User: The target is a helix-turn-helix domain protein from Eubacteriales: MIEKIDFSKIENSHIKPLDFEVIKKAAKGDSESIRLVIDHYNPYLKELATKMLFDEFGQQYRYMDETVRCQLENKLIKSVLKFKIQI

The starting antibody Fv is: VH: EVQLLESGGGLVQPGGSLRLSCAASGFTYGPPFMAWVRQAPGKGLEWVSRISPDGDTIHYADSVKGRFTISRDNSKNTLYLQMNSLRAEDTAVYYCAGMHLYLGFFSGDLYLRGFEHWGQGTLVTVSS VL: DIQMTQSPSSLSASVGDRVTITCRASQSISNYLAWYQQKPGKAPKLLIYKASNLETGVPSRFSGSGSGTEFSLTISGLQPDDFATYYCQQNYSSPFTFGQGTKVEIK

Folding the sequences together gives this model.
């Protein structure tokens, strides 16, 4: 049986620091900087989009769903454009 | 490995000045947020000042406003604290500390985790 | 400024005990609270961030909880290595103030 991904666990274990200048430019809509943020998170997006499936013999295998990964990428872009940099 | 190394502490008379430096190395994701935190002998931690990675956003504790100036030189990976009009109550070990910026992907929040990196501290003694 | 008040100021406990340290904020800080451990002559070490998340390499006997204005750090199965002073710190808004500290002494 395929279980849903626990995003809270993945967020804590896979998150790396962000470059402040990159996030600052990305929040202003700079496309190159937005791409750098996406690339920074791509390994985490892949892990979040990975499911445990079963073959016809009942053995588990890992499957990375590219449609889900793209949906997560679009959510990330939306979040980046909403950032308020007042830290 | 991130390393922070303070220097410039010493003995100074009240009303005097000192400049502290903190050499930083090993940061992989660009310049971090940097801060000075002090600890008077036998006392707790007191936050002194903080500076953003680009140097544009600076905060001070009320106890040091107008007397202390934080600055950074990212070409040298060095943080500074210029301390003027020193008082006996400024006597403390001064720590350089660094914080990384994080994104909570599903929360959408940019956040700091706290001071993830600390130097060894440098002692400032203000005494006549 | 947001004041952070820790309780108790000190405590004594035996190896294997469960101890709890509390930290209260003068206004809501959501979950933007960190806990530090400091041993004599050493710089502080970050233990917990965002109230409940363990920093890498911190033993699982440490746990944090709370949100808003009330927070706690719990050490389950106290070890000799846990003799130290513990500080909470809010990182919700500048100035990022510390609690006054709690000294944990092992009997």
């Amino acid at each position: 049986m395929i279980e849903k991904i626990d995003f809270s666990k993945i967020e804590n274990s896979h998150i790396k620091p962000l470059d402040f200048e990159v996030i600052k430019k990305a929040a202003k809509g700079d496309s190159e900087s937005i791409r750098l943020v996406i690339d920074h998170y791509n390994p985490y997006l892949k892990e979040l989009a990975t499911k445990m499936l079963f073959d016809e013999f009942g053995q588990q295998y890992r499957y990375m769903d590219e449609t889900v990964r793209c949906q997560l990428e679009n959510k990330l872009i939306k979040s980046v454009l909403k950032f308020k940099i007042q830290i | 490995e991130v390393q922070l190394l303070e220097s410039g502490g010493g003995l100074v008379q009240p009303g005097g000045s000192l400049r502290l430096s903190c050499a930083a190395s090993g940061f992989t994701y660009g310049p971090p947020f940097m801060a000075w935190v002090r600890q008077a002998p036998g006392k707790g931690l007191e936050w002194v000042s903080r500076i953003s990675p680009d140097g544009d956003t600076i905060h001070y504790a009320d106890s040091v406003k107008g007397r202390f100036t934080i600055s950074r030189d990212n070409s040298k990976n060095t943080l500074y604290l210029q301390m003027n009009s020193l008082r006996a109550e400024d006597t403390a070990v001064y720590y350089c500390a660094g914080m990384h910026l994080y994104l909570g992907f599903f929360s959408g929040d940019l956040y700091l985790r706290g001071f993830e990196h600390w130097g060894q501290g440098t002692l400032v003694t203000v005494s006549s | 400024d947001i004041q952070m008040t820790q309780s108790p100021s000190s405590l004594s406990a035996s190896v294997g005990d469960r101890v709890t340290i509390t930290c209260r904020a003068s206004q809501s800080i959501s979950n933007y609270l960190a806990w530090y451990q400091q041993k004599p002559g050493k710089a502080p070490k970050l233990l917990i961030y965002k109230a409940s998340n363990l920093e890498t390499g911190v033993p699982s006997r440490f746990s944090g909880s709370g949100s808003g204005t009330e927070f706690s750090l719990t050490i389950s199965g106290l070890q000799p290595d846990d003799f130290a002073t513990y500080y909470c710190q809010q990182n919700y808004s500048s100035p990022f103030t510390f609690g006054q500290g709690t000294k944990v002494e092992i009997k």

How does it sit?

Expert: Mostly through its third heavy-chain loop, which lies along hydrophobic target residues including Leu18, Leu45, Leu76 and Phe83. Nearby, HC Asp54 forms a salt bridge with target Lys24. HC and LC mark the antibody's heavy and light chains; untagged residues are the target's, and each chain is numbered sequentially. All structures and outcomes here are computational predictions for the interface, not measurements.

User: HC Gly30 grazes Asp19, and HC Tyr111 grazes Ile87. Is HC p.Gly30Gln/p.Tyr111Trp a predicted gain, loss or wash?

Expert: A loss. The variant cannot be placed reliably, so contacts offer no explanation.

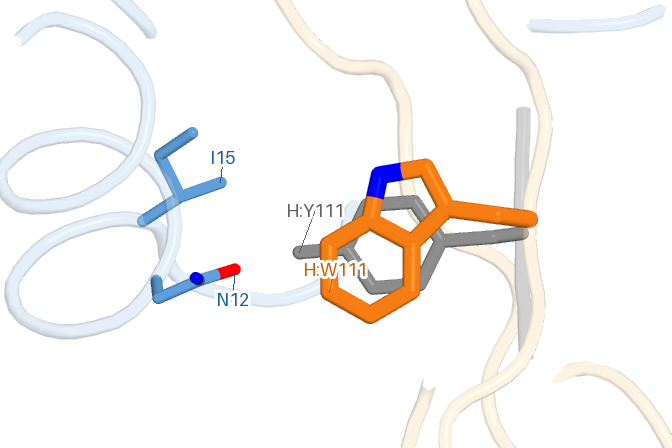
HC p.Tyr111Trp with Asn12 and Ile15, showing the old side chain gray, the new one orange and target residues blue. Only one of the repeated predictions is pictured each time, with dashes for its possible hydrogen bonds; the description keeps to bonds found in a majority of the models.

User: HC His100 rests on Pro17, HC Phe106 contacts Phe7, Leu48, Leu72 and Lys75, and HC Gly108 brushes Phe83. Is HC p.His100Tyr/p.Phe106Pro/p.Gly108Met bad news for predicted binding?

Expert: No, it rises greatly, making this the best design so far. HC Tyr100 keeps Pro17, while HC Pro106 keeps Phe7 and hydrogen-bonds through its backbone to Lys75. HC Met108 lies against Leu72, Lys75 and Leu76, with a backbone bond to Ser79. Flexible methionine may fill space glycine left empty while proline stiffens the loop, though neither is tested alone.

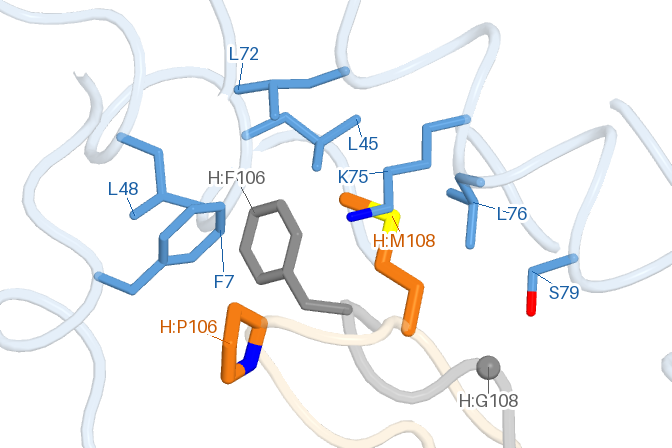
HC p.Phe106Pro/p.Gly108Met with Phe7, Leu72, Lys75, Leu76 and Ser79.

User: HC Thr57 skims Ile87, HC Tyr102 covers Ile15, Lys16 and Pro17, and HC Pro106 meets Phe7 and Lys75. Does HC p.Thr57Arg/p.Tyr102Gly/p.Pro106Gly tighten or loosen modelled binding?

Expert: It loosens it sharply. HC Arg57 only grazes Ile85 and Gln86, and neither glycine holds a contact. Removing two rings probably costs both packing and rigidity.

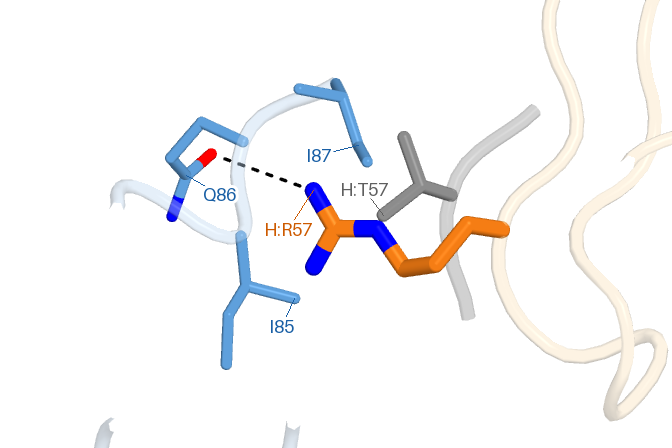
HC p.Thr57Arg with Ile85, Gln86 and Ile87.

User: HC Thr57 lightly touches Ile87, and HC Ser107 lightly touches Lys75. Would HC p.Thr57Ile/p.Ser107Ile be expected to outcompete the best design so far?

Expert: No, it would plausibly lose. HC Ile57 packs against Ile87, HC Ile107 grazes Ser79, and two backbone bonds return elsewhere, so the contacts do not explain the decline.

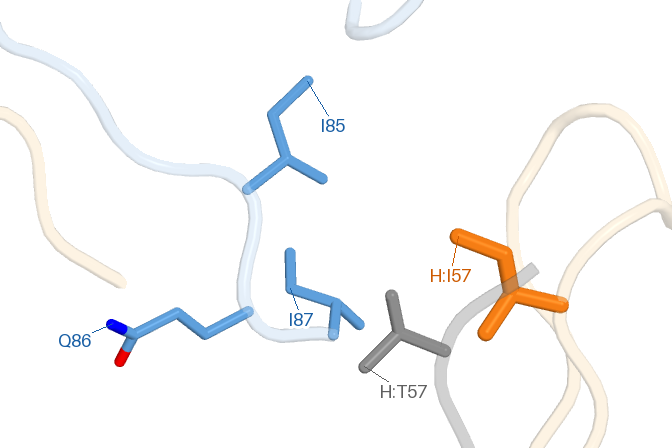
HC p.Thr57Ile with Ile85, Gln86 and Ile87.

User: HC Pro32 and LC Tyr32 have no lasting contacts, and LC Asn53 brushes Asn12. Would switching to HC p.Pro32Ala with LC p.Tyr32Asn/p.Asn53Ile improve our predicted hit?

Expert: No, it is a major setback, with no dependable placement. These residues might support loop shape, but their contacts cannot tell us.

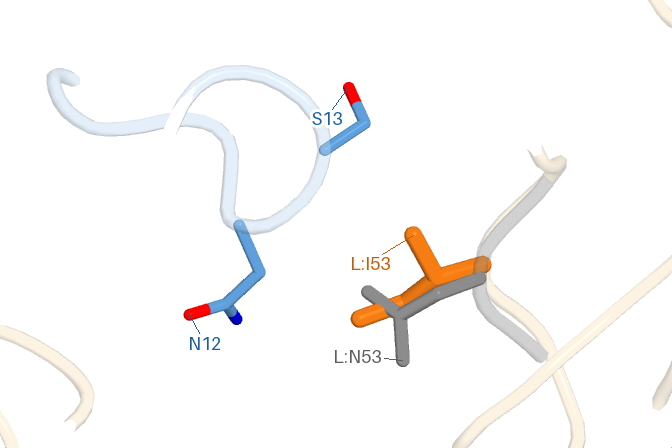
LC p.Asn53Ile with Asn12 and Ser13, the variant overlaid on the earlier design's pose.

User: HC Tyr29 lies on Lys16 and Pro17, HC Ser107 skims Lys75, and HC Tyr111 skims Asn12. What is predicted for HC p.Tyr29Arg/p.Ser107Pro/p.Tyr111Leu: gain, loss or wash?

Expert: A large loss, and the antibody shifts. HC Arg29 keeps only Pro17, HC Pro107 meets Tyr41, and HC Leu111 has no steady partner. Packing against Phe7, Leu48 and Leu76 is lost elsewhere, suggesting the loop fits less well despite some new contacts.

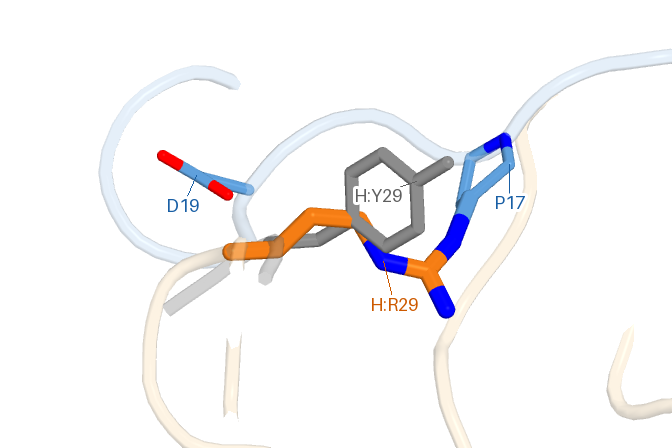
HC p.Tyr29Arg with Pro17 and Asp19, the old binder overlaid on the new pose.

User: HC Leu103 contacts Tyr41 and Leu76, while HC Leu112 has no steady contact. Does predicted binding suffer with HC p.Leu103Ile/p.Leu112Ile?

Expert: No, it improves, and this becomes the best design so far. HC Ile103 adds Leu18, Phe83 and a backbone bond to Tyr41, while HC Ile112 grazes Ile87. HC Leu101 also regains its backbone bond with Leu18. Isoleucine's branching nearer the backbone may suit this hydrophobic pocket, though the two substitutions are not separated.

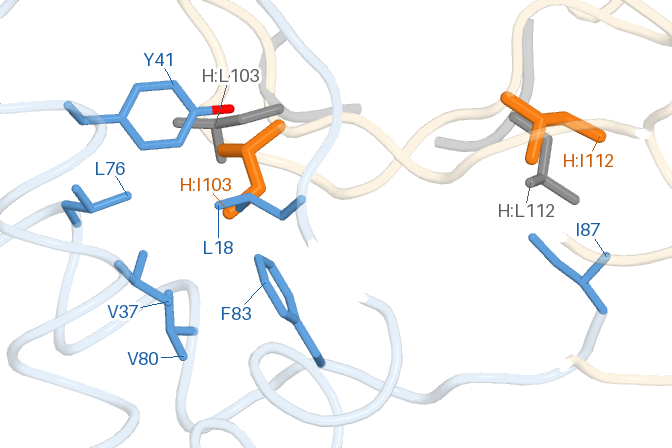
HC p.Leu103Ile/p.Leu112Ile with Leu18, Tyr41, Leu76, Phe83 and Ile87.

User: HC Asp54 touches Phe20 and pairs with Lys24, close to like-charged Glu21. HC Tyr102 covers Ile15 through Pro17. HC Arg113 touches Ser13 and bonds to the Asn12 and Ile15 backbones. Is modelled binding tighter or looser with HC p.Asp54His/p.Tyr102Phe/p.Arg113Lys?

Expert: Much looser. HC His54 touches Glu21 but loses the salt bridge, HC Phe102 keeps only Pro17, and HC Lys113 merely brushes Ser13. Lysine preserves charge but probably cannot replace arginine's multiple hydrogen bonds.

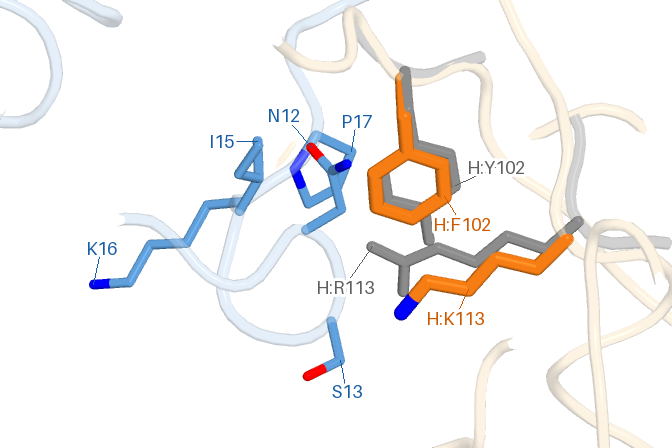
HC p.Tyr102Phe/p.Arg113Lys with Asn12, Ser13, Ile15, Lys16 and Pro17.

User: HC Phe33 contacts Phe20 and Ile87, HC Leu110 contacts Ile23 and Phe83, and LC Tyr49 bonds to Ser13's backbone. Is HC p.Phe33Trp/p.Leu110Tyr with LC p.Tyr49Phe predicted to beat the best design so far?

Expert: No, it falls behind. HC Trp33 adds Ile85 and HC Tyr110 adds Val80, while LC Phe49 rests on Asn12 and Ser13 without the hydrogen bond. Extra bulk may not repay the missing hydroxyl.

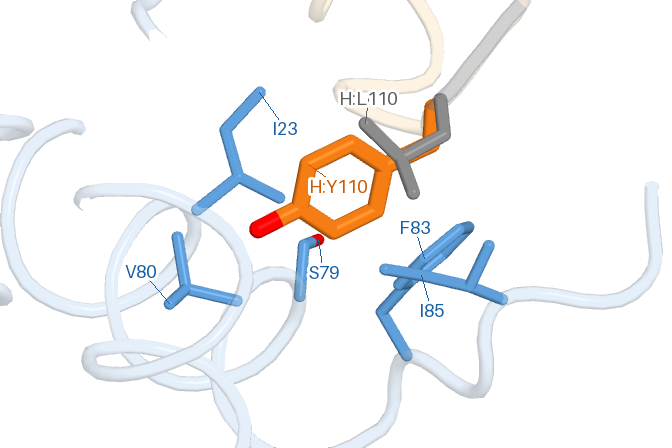
HC p.Leu110Tyr with Ile23, Val80 and Phe83.

User: HC Met108 contacts Lys75, Leu76 and Ser79, and HC Arg113 holds Asn12, Ser13 and Ile15. Would HC p.Met108Tyr/p.Arg113Leu give a better predicted hit?

Expert: No, a far poorer one. HC Tyr108 keeps those neighbours but loses the Ser79 bond, and HC Leu113 loses contact. Leucine's side chain cannot donate hydrogen bonds, and tyrosine may be too rigid here.

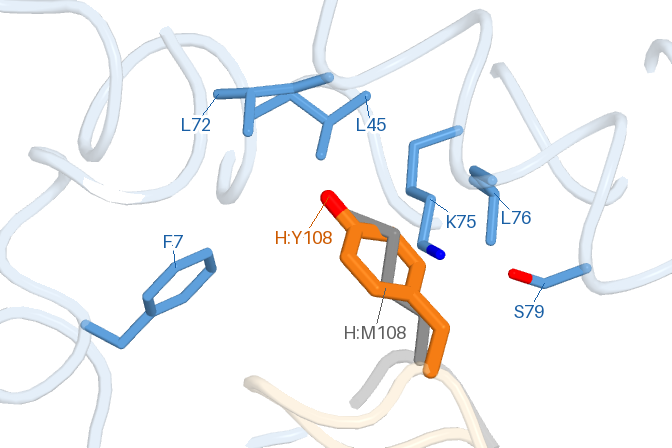
HC p.Met108Tyr with Lys75, Leu76 and Ser79.

User: HC Tyr29 rests on Lys16 and Pro17, HC Gly30 grazes Asp19, and HC Asp109 grazes Ser79 and Phe83. Does HC p.Tyr29Thr/p.Gly30Ile/p.Asp109Asn compute as a gain, loss or wash?

Expert: A loss. HC Thr29 loses contact, HC Ile30 meets Pro17, Leu18 and Asp19, and HC Asn109 stays peripheral. The new packing may not offset losing the ring and two hydrogen bonds elsewhere.

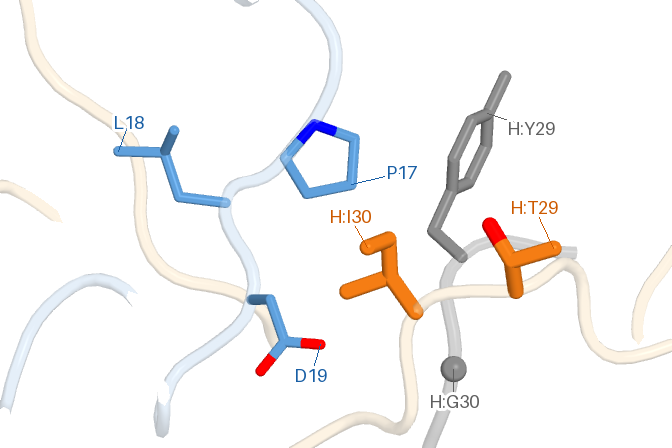
HC p.Tyr29Thr/p.Gly30Ile with Pro17, Leu18 and Asp19, the old binder overlaid on the new pose.

User: HC Leu101 bonds to Leu18 and contacts Phe20, Ile23 and Ile87, while HC Pro106 touches Phe7. Is HC p.Leu101Phe/p.Pro106Ile bad news for expected binding?

Expert: Yes, it suffers. HC Phe101 loses Ile23 and HC Ile106 keeps Phe7. Neighbouring backbone bonds to Asn12 and Ser79 disappear, perhaps because proline was shaping the loop.

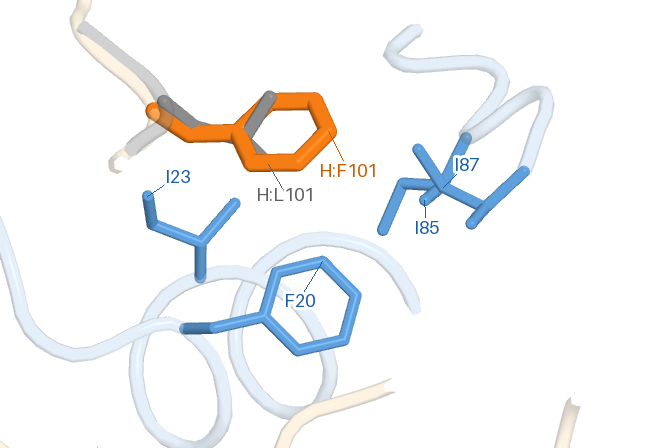
HC p.Leu101Phe with Phe20, Ile23 and Ile87.

User: HC Leu101 has those same partners. HC Phe105 nestles among Phe7, Ile10, Ile15, Tyr41, Tyr44, Leu45 and Leu48, with a backbone bond to Asn12. Does HC p.Leu101Met/p.Phe105Gln tighten or loosen predicted binding?

Expert: It loosens it greatly. HC Met101 loses Ile23 and the Leu18 bond, and HC Gln105 only skims Ile10, Asn12 and Tyr44. A polar amide is probably a poor filling for this greasy pocket.

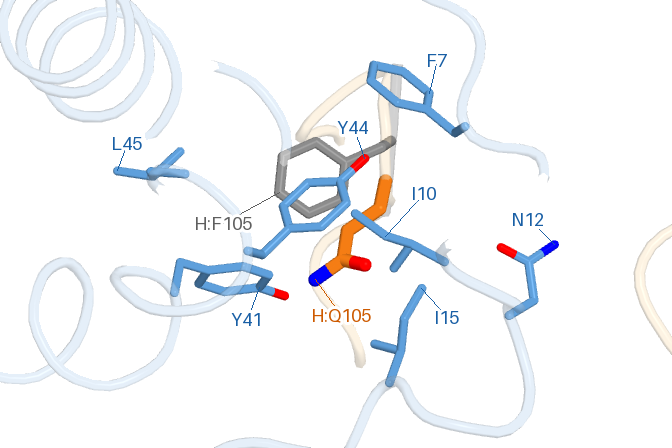
HC p.Phe105Gln with Phe7, Ile10, Asn12, Ile15, Tyr41, Tyr44 and Leu45.

User: HC Pro106 touches Phe7, and LC Phe96 brushes Ile87. Would HC p.Pro106Phe with LC p.Phe96Tyr be expected to outcompete the best design so far?

Expert: No, it would plausibly lose by a wide margin. HC Phe106 reaches only Phe7, without its original wider contacts, and LC Tyr96 packs against Ile87. The Asn12 and Ser79 backbone bonds vanish again, consistent with a shaping role for proline.

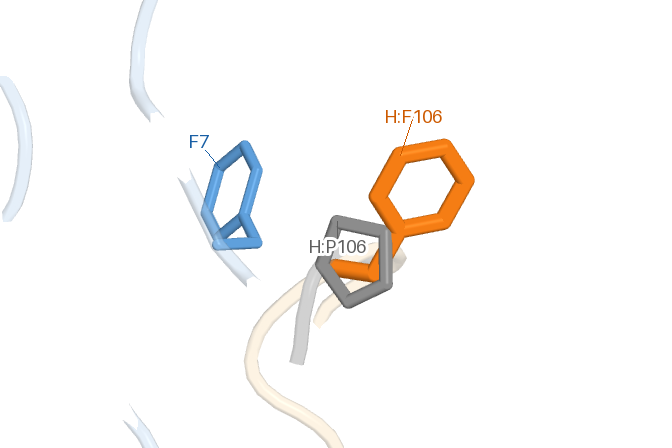
HC p.Pro106Phe with Phe7.

User: HC Leu101 holds Leu18, Phe20, Ile23 and Ile87, HC Tyr111 skims Asn12, and HC Ile112 skims Ile87. Would switching to HC p.Leu101Glu/p.Tyr111Ser/p.Ile112Lys improve our predicted hit?

Expert: No, it is a severe setback, with no reliable placement. Putting charges beside hydrophobic target residues is a plausible cause.

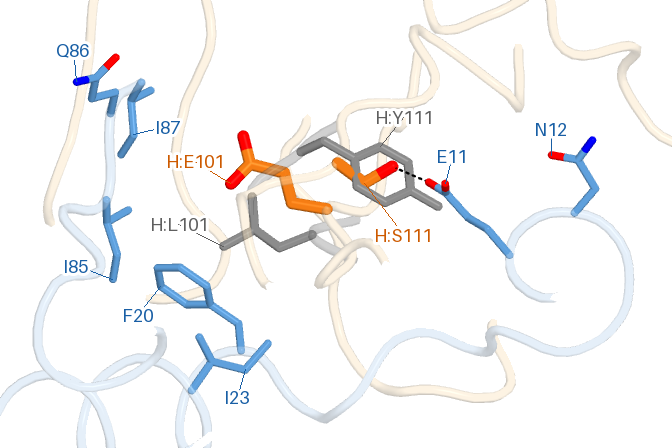
HC p.Leu101Glu/p.Tyr111Ser with Asn12, Phe20, Ile23 and Ile87.

User: Which design is best overall, and what does this target want?

Expert: The best carries HC p.His100Tyr/p.Leu103Ile/p.Phe106Pro/p.Gly108Met/p.Leu112Ile. It is predicted to bind far better than the start, with moderate confidence in its interface.

Its sequence is: VH: EVQLLESGGGLVQPGGSLRLSCAASGFTYGPPFMAWVRQAPGKGLEWVSRISPDGDTIHYADSVKGRFTISRDNSKNTLYLQMNSLRAEDTAVYYCAGMYLYIGFPSMDLYIRGFEHWGQGTLVTVSS VL: DIQMTQSPSSLSASVGDRVTITCRASQSISNYLAWYQQKPGKAPKLLIYKASNLETGVPSRFSGSGSGTEFSLTISGLQPDDFATYYCQQNYSSPFTFGQGTKVEIK

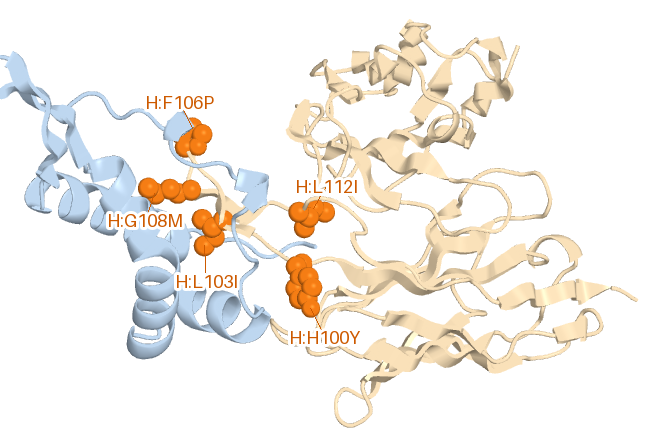
The final complex, with the target pale blue, the binder pale orange and side chains changed from the start as orange spheres.

Because substitutions come in groups, individual preferences are inferences. The predictions favor a closely fitted hydrophobic loop: aromatic HC Phe105 in the pocket around Phe7 and Tyr41, branched HC Leu101, Ile103 and Leu110 along Leu18, Ile23 and Phe83, rigid HC Pro106, and flexible HC Met108 against Leu76.

Around that core, they favor HC Tyr29, Tyr100 and Tyr102 on Pro17, HC Phe33 on Phe20, HC Asp54 facing Lys24, and HC Arg113 and LC Tyr49 bonding to the target backbone between Asn12 and Ile15. They disfavor polar or charged side chains in the hydrophobic core, removing the rings that cover Pro17, and trading hydrogen bonds for bulk.